# Designing a minibinder against a Saccharibacteria deaminase-domain protein

The target is a CMP/dCMP-type deaminase domain-containing protein from unclassified Candidatus Saccharibacteria. The sequence used may cover just one domain.

Target sequence: MMRSRDHAKLLEDAIAYTMARYEPNRHHVICVLATGRKLYRASHLDTSGGLDVCAEPIALSNAISEGDEDFVSLISVAWDGNDDTEPWVITPCGNCRQILSEYAPNLRVIIDGDTLETATIAELLPYPYSK

Starting binder, 76 residues: DEEAEEAAMLREARARFADELHTAEGRRRMWRYMMRKMLARGLSARILRRRFRRLGKAQGVSDKELFAALLEVLQQ

Predicted structure:
Amino acid sequence: MMRSRDHAKLLEDAIAYTMARYEPNRHHVICVLATGRKLYRASHLDTSGGLDVCAEPIALSNAISEGDEDFVSLISVAWDGNDDTEPWVITPCGNCRQILSEYAPNLRVIIDGDTLETATIAELLPYPYSK
Amino acid sequence: DEEAEEAAMLREARARFADELHTAEGRRRMWRYMMRKMLARGLSARILRRRFRRLGKAQGVSDKELFAALLEVLQQ
């Protein structure tokens, strides 16, 4: 069972995964979703023509596909592949915040790589789209 | 003294894995061996990341090779 105090370990997993799998113009944003059971990792899909697919929904769908909905924490990182930089934490885009709000309302999102500060989905999207 | 310890560890690891170093898998096994020794000494994953990235640049080893090894060690 993944505990929230292990957010430093989650950050290092995301960084190592990003640096191990980086390909310019293909894979430069990584999401790691922690459940009480395991980690689900996903790369975004970077395409021409604005058909990009964010990493966060892919990681979410991977967990759901295994019947695992015990969502605990999420981290997303980006990297530019330069030898003098390291991957850095990013926050989900608005589209992904809406998806997460519907599927994982209690999820904590790591928003800062230095402090490991987290935010709830409600803090990231206070006025979600509703019908 | 930190550099001397790392150099000694690298020399020992290279000797231990000498007959495997011509393959990517053998090199990854050597790197994991070193990383596990440092974890057993209480070093954090953050420190390992920084040290092995620096060591890899000095040795001409790619980030992909080193961080593939690190990822496997962290997955325990």

The site centers on a target helix running through Glu12, Ala16, Met19 and Ala20. Around it lie Arg41, on a strand, and loops carrying Tyr22, Glu23, Asp83, Glu86 and Asp114. The binder meets it mainly with helices 3 and 4.

All structures and binding outcomes here come from computation, not experiment. Each design alters the template, the best binder so far, which is initially the starting sequence.

## Ala45Gly/Arg49Phe

What do glycine and phenylalanine do in binder helix 3? The design scores below the template and has no reliable pose. In the template, Ala45 rests on target Glu12, while Arg49 forms salt bridges with target Glu12 and Glu86 and lies against Ile15. Phenylalanine cannot pair with those acids, and glycine may loosen the helix.

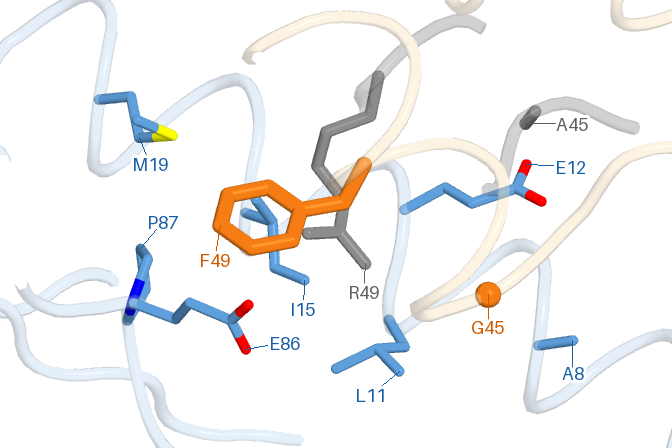
Arg49Phe and Ala45Gly near target Glu12, Ile15 and Glu86, with old side chains gray, new ones orange and target residues blue. Each close-up shows one of several predicted models, with close polar atoms joined by dashes; the description keeps to bonds found in a majority of the models.

## Arg11Ala/Lys64Arg

How does this pair compare? It scores about level with the template, which stays. Binder position 11, in helix 1, has no lasting target contact either way. In helix 4, Lys64 hydrogen-bonds to the backbone of target Tyr22. Arginine keeps that bond, adds one to the Ala20 backbone and pairs with Glu23, yet these extra contacts bring no net gain.

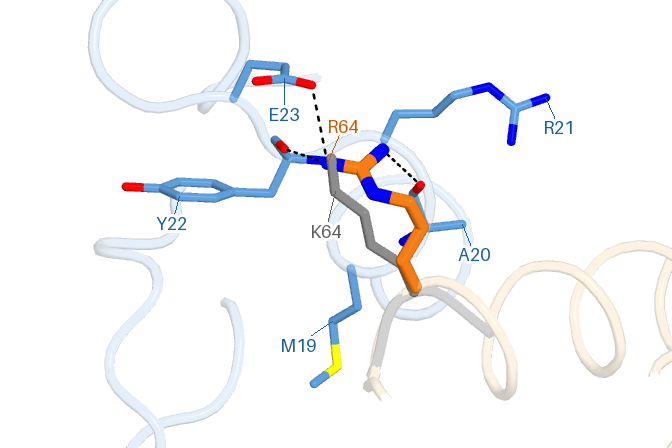
Lys64Arg beside target Ala20, Tyr22 and Glu23.

## Arg49Met/Lys57Asp/Ala68Pro/Leu71Ala

What follows from changing both contact helices? The design scores far below the template, with no dependable pose. Methionine removes binder Arg49's charge, and aspartate puts an acid where Lys57 bonded to the backbone of target Asp83. Proline may distort helix 4, while alanine shortens Leu71, which covered target Ala16 and Tyr17. Any of these could contribute.

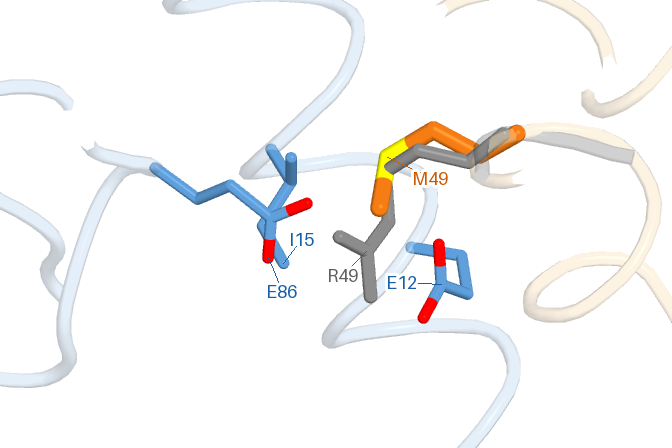
Arg49Met, overlaid on the template's pose, near target Glu12, Ile15 and Glu86.

## Arg46Asn/Leu71Val

Where do two shorter side chains leave the binder? It scores far below the template and cannot be placed confidently. Binder Arg46, in helix 3, only grazes target Glu12, though its charge may suit the acidic surroundings. Valine has less reach than Leu71 toward target Ala16 and Tyr17 and favors helices less.

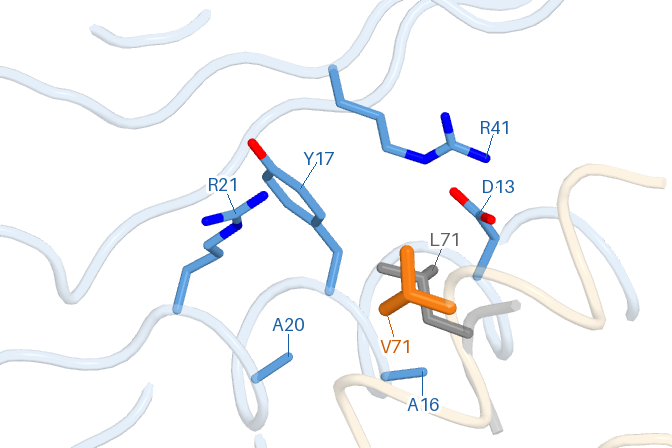
Leu71Val near target Ala16, Tyr17 and Ala20.

## Arg49Lys/Gln76Leu

What about lysine at 49 and leucine at the binder's tip? This design scores far below the template, its pose uncertain. Binder Gln76 had no stable target contact, so suspicion falls on position 49. Lysine keeps the charge but lacks the broad guanidinium group that probably helps arginine span target Glu12 and Glu86.

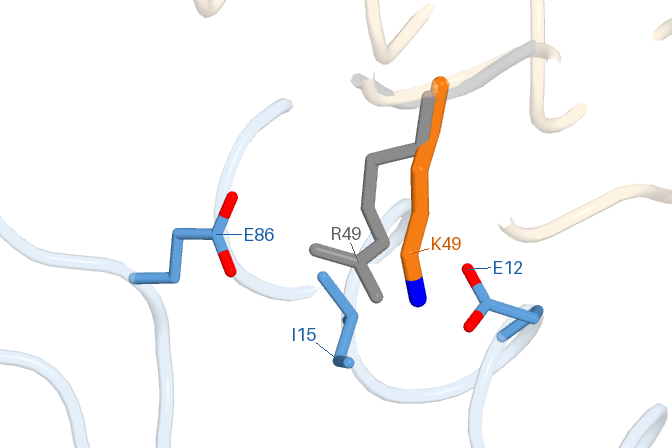
Arg49Lys, superimposed on the template's pose, near target Glu12, Ile15 and Glu86.

## Lys57Arg/Lys64Arg/Phe67Tyr/Gln75Asn

How do four conservative changes fare? Together they score far below the template and yield no trustworthy pose. Binder Phe67 lay on target Ala16, Met19 and Ala20, a nonpolar patch where tyrosine's hydroxyl may fit poorly. Lys64Arg was tolerated earlier, but altering Lys57 at target Asp83 or Gln75 at target Arg41 could also matter.

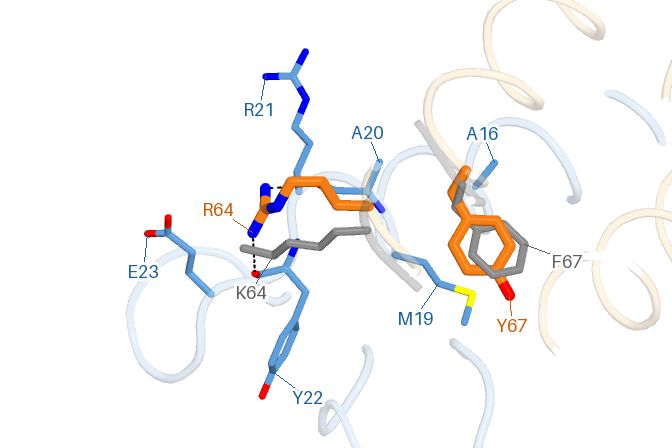
Lys64Arg and Phe67Tyr near target Ala16, Met19, Ala20 and Tyr22.

## Arg49Tyr/Lys64Pro

What happens when tyrosine and proline replace two basic residues? The result scores far below the template, without a settled pose. Tyrosine cannot reproduce binder Arg49's salt bridges to target Glu12 and Glu86. Proline cannot donate Lys64's hydrogen bond to target Tyr22 and may strain helix 4.

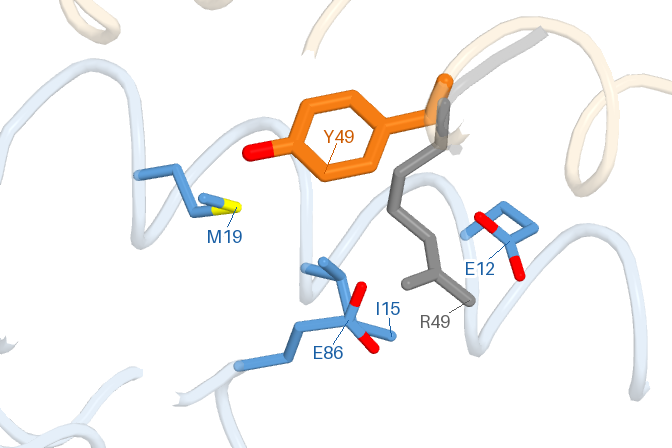
Arg49Tyr, placed on the template's pose, near target Glu12, Ile15 and Glu86.

## Ala4Glu/Met35Arg/Lys64Arg/Gln75Asn

What comes of changes spread over three helices? The design scores far above the template and replaces it, carrying all four forward. Binder Met35, in helix 2, had no regular target contact, but Arg35 forms a salt bridge with target Glu12. Arg64 again reaches target Ala20, Tyr22 and Glu23. Asn75 hydrogen-bonds to target Arg41, where glutamine simply rested, and Glu4 makes no steady contact.

Meanwhile, binder Ala45 loses its packing on Glu12, Arg49 its bridge to Glu12, and Lys57 its bond to the Asp83 backbone. Since Lys64Arg and Gln75Asn also appeared in a low-scoring design, Arg35 is a plausible contributor, but no design isolates it.

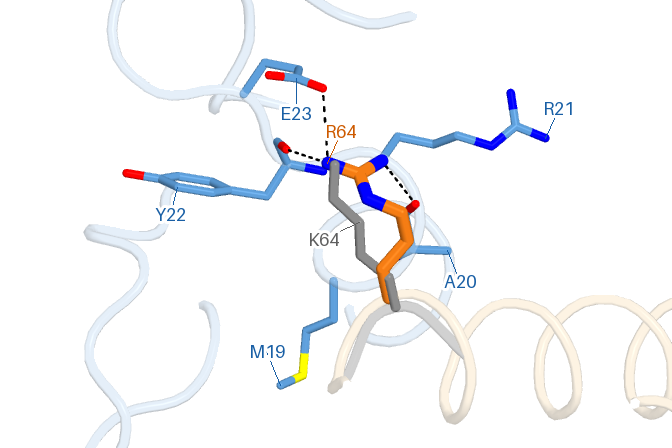
Lys64Arg with target Ala20, Tyr22 and Glu23.

## Arg64Tyr/Ala68Gly

How does helix 4 respond to tyrosine and glycine? The design scores far below the new template, and no clear pose emerges. Tyrosine probably cannot match binder Arg64's bonds to the target Ala20 and Tyr22 backbone, and it has no charge for Glu23. Ala68 only brushed target Ala20, but glycine may destabilize the helix.

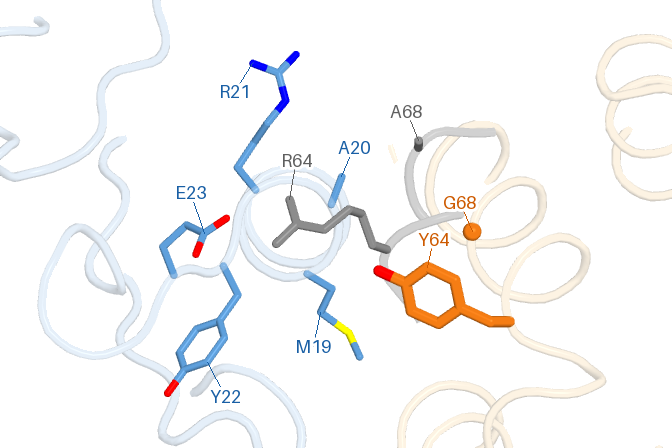
Arg64Tyr and Ala68Gly, overlaid on the template's pose, near target Ala20, Tyr22 and Glu23.

## Arg11Ala/Met38Tyr

What is the effect of these changes in helices 1 and 2? The design scores above the template, and both are carried forward. Neither binder position touches the target consistently, before or after, although binder Arg49 regains its salt bridge with target Glu12. Direct contacts at the changed positions do not explain the gain, which may reflect a subtle shift in the binder's fold.

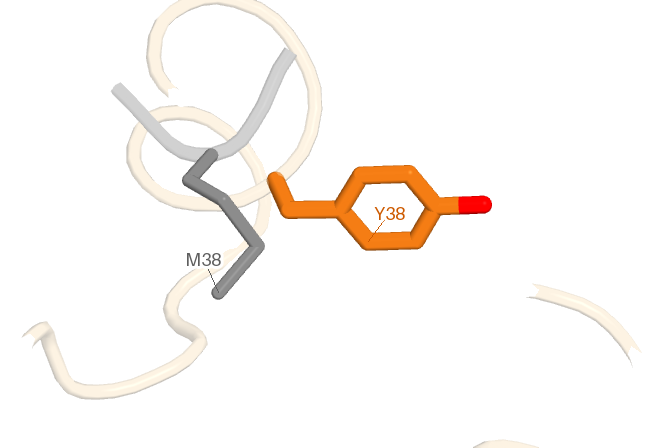
Met38Tyr, with no target residue near enough to show.

## Arg46Asp/Arg53Tyr/Arg64Tyr/Leu74Tyr

What do an aspartate and three tyrosines bring? They score far below the template, leaving the pose unresolved. Binder Arg46 now bridges target Glu86 and Asp114, which would likely repel aspartate. Arg53 lies on target Met19 and bonds to the backbone of Asn82, Asp83 and Thr85, a network tyrosine is unlikely to reproduce. Arg64's backbone bonds and Leu74's fit against target Glu12 are also at risk.

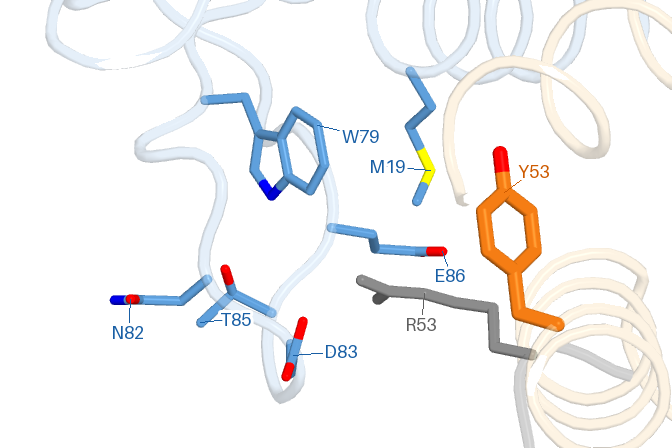
Arg53Tyr, superimposed on the template's pose, near target Met19, Asn82, Asp83 and Thr85.

## Asp63Pro/Asn75Arg

What if both ends of helix 4 change? The design scores below the template. Binder Asp63 sits near the like charge of target Asp83 but also rests on Met19. Proline removes that charge, yet only skims Met19, Trp79 and Asp83. Arg75 trades a hydrogen bond to target Arg41 for probable repulsion.

Elsewhere, binder Arg49 gains packing on target Glu12 and Arg53 a salt bridge to Glu86, but Arg53 lets go of Asn82 and Phe67 leaves Ala20.

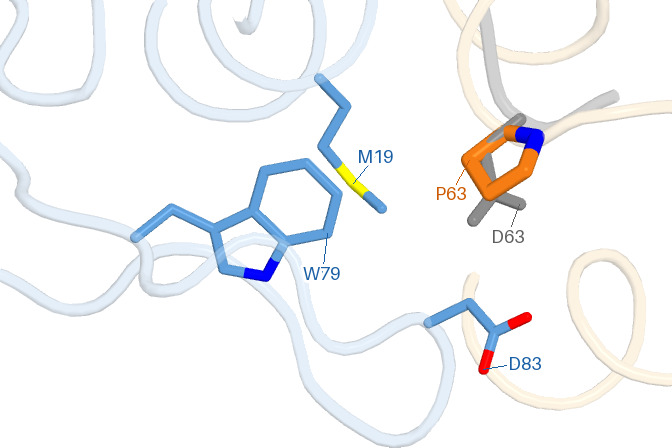
Asp63Pro near target Met19, Trp79 and Asp83.

## Arg53Tyr/Leu74Ala

How does tyrosine at 53 fare with alanine at 74? The pair scores far below the template, with no convincing pose. Binder Arg53's hydrogen-bond donors to the target's Asn82–Thr85 loop are again removed, and alanine offers less surface than Leu74 to target Glu12. Both designs with Tyr53 also change Leu74, so the effects cannot be separated.

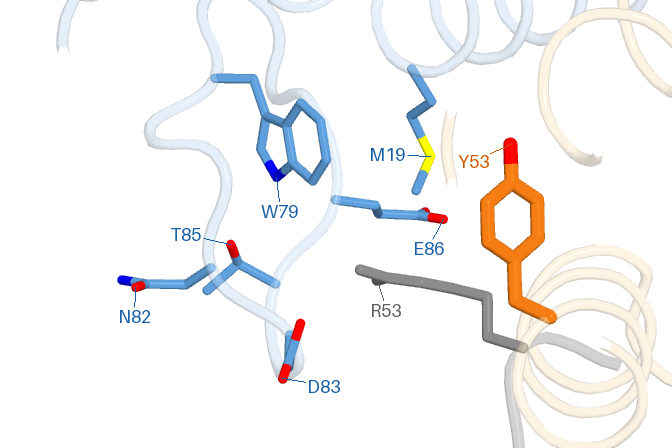
Arg53Tyr, placed on the template's pose, beside target Asn82, Asp83, Thr85 and Glu86.

## Arg46Gln/Arg49Ile/Arg64Ile/Leu71Ala

What results from three neutral replacements for arginine and a trimmed leucine? The design scores far below the template. Binder Gln46 touches target Leu11 instead of bridging Glu86 and Asp114. Ile49 keeps target Ile15 but loses both salt bridges, and Ile64 only grazes the backbone that arginine bonded. Ala71 packs against target Tyr17 and bonds to it through its own backbone, but gives up Ala16.

Binder Phe67 also leaves target Ala20. New contacts from binder Arg35 and Tyr38 to target Glu12, and from Leu74 to Asp13, apparently cannot compensate.

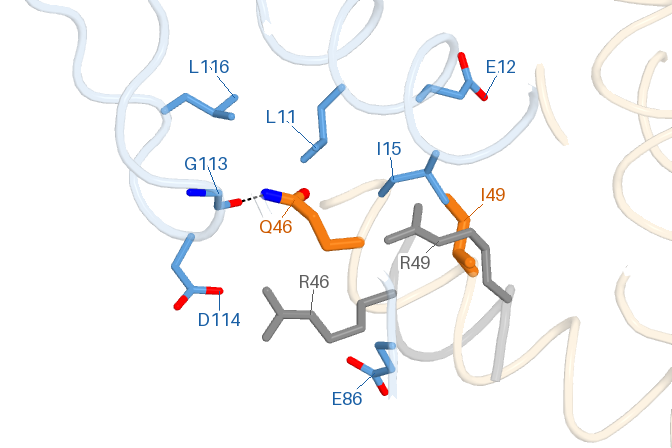
Arg46Gln and Arg49Ile near target Leu11, Glu12, Ile15, Glu86 and Asp114.

## Lys57Tyr/Arg64Ile/Ala68Glu/Leu70Tyr

Where does this combination land? It scores far below the template and lacks a credible pose. Binder Lys57, now paired with target Asp83, loses its charge, and isoleucine cannot supply Arg64's hydrogen bonds. Glu68 would bring a charge beside target Ala20, while Tyr70 may be too bulky where leucine met target Ala16.

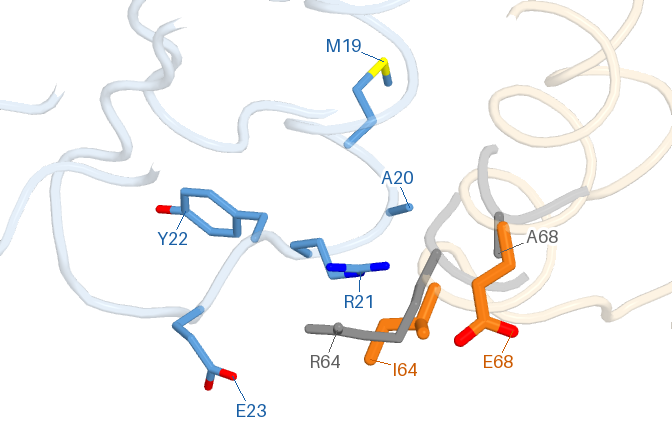
Arg64Ile and Ala68Glu, overlaid on the template's pose, near target Ala20, Tyr22 and Glu23.

## Arg49Lys/Arg53Lys/Asp63His/Arg64Asp

How does a reshuffle of charged residues compare? It scores far below the template, with the pose in doubt. Lysines at binder 49 and 53 stay positive but offer fewer hydrogen-bond donors to the target's acids and loop backbone. His63 removes the like charge near target Asp83, whereas Asp64 introduces one near Glu23 and cannot donate to backbone carbonyls.

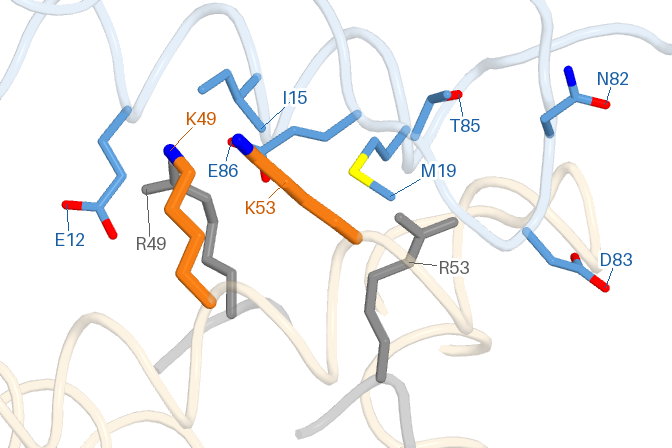
Arg53Lys and Arg49Lys, superimposed on the template's pose, near target Glu12, Asp83 and Glu86.

## Ala68Val/Leu70His

What do valine and histidine do in helix 4? The design scores far below the template. Binder Val68 presses on target Ala20, which alanine hardly reached. His70 contacts target Ala16 as leucine did, and binder Lys57 gains packing on target Asp83. These contacts do not account for the drop. Valine's low helix propensity or histidine's polarity might.

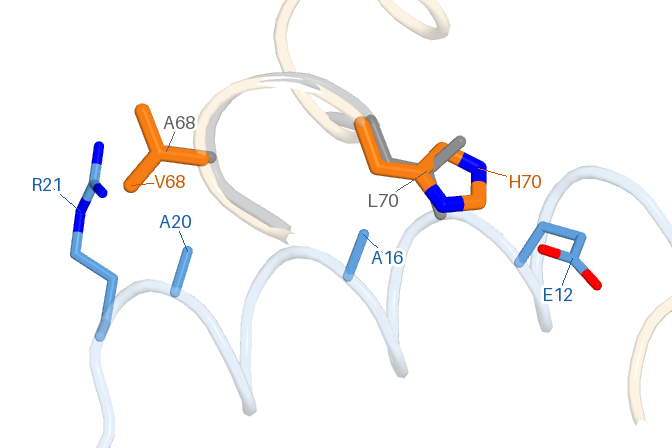
Leu70His and Ala68Val near target Ala16 and Ala20.

## What this target wants from a binder

The best design carries Ala4Glu/Arg11Ala/Met35Arg/Met38Tyr/Lys64Arg/Gln75Asn. It scores far above the starting binder, and its interface is predicted with confidence.

Final sequence: DEEEEEAAMLAEARARFADELHTAEGRRRMWRYMRRKYLARGLSARILRRRFRRLGKAQGVSDRELFAALLEVLNQ

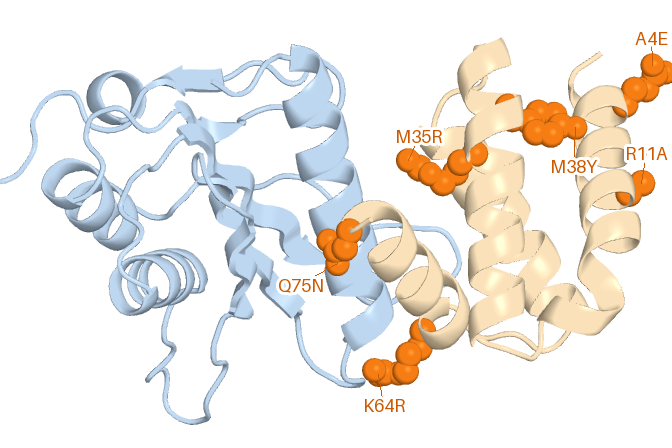
The final complex, target pale blue and binder pale orange, with side chains that differ from the start as orange spheres.

Because changes always came in groups, individual roles are inferred. The predictions favor positive charge facing the target's acids: binder Arg35 at Glu12, Arg46 at Glu86 and Asp114, Arg49 at Glu12 and Glu86, and Lys57 at Asp83. They also favor long hydrogen-bond donors for the target's backbone, with binder Arg53 at Asn82, Asp83 and Thr85, and Arg64 at Ala20 and Tyr22. Every design replacing Arg49 or Arg53 scores lower, even with lysine.

On binder helix 4, they favor nonpolar Phe67, Leu70 and Leu71 over the target patch around Ala16, Leu74 against Glu12, and a small Ala68. Neutral, polar Asn75 suits target Arg41.

The predictions disfavor removing these charges, placing like charges together, resizing the nonpolar residues, or putting proline or glycine in the contact helices. Extra contacts alone do not ensure stronger predicted binding.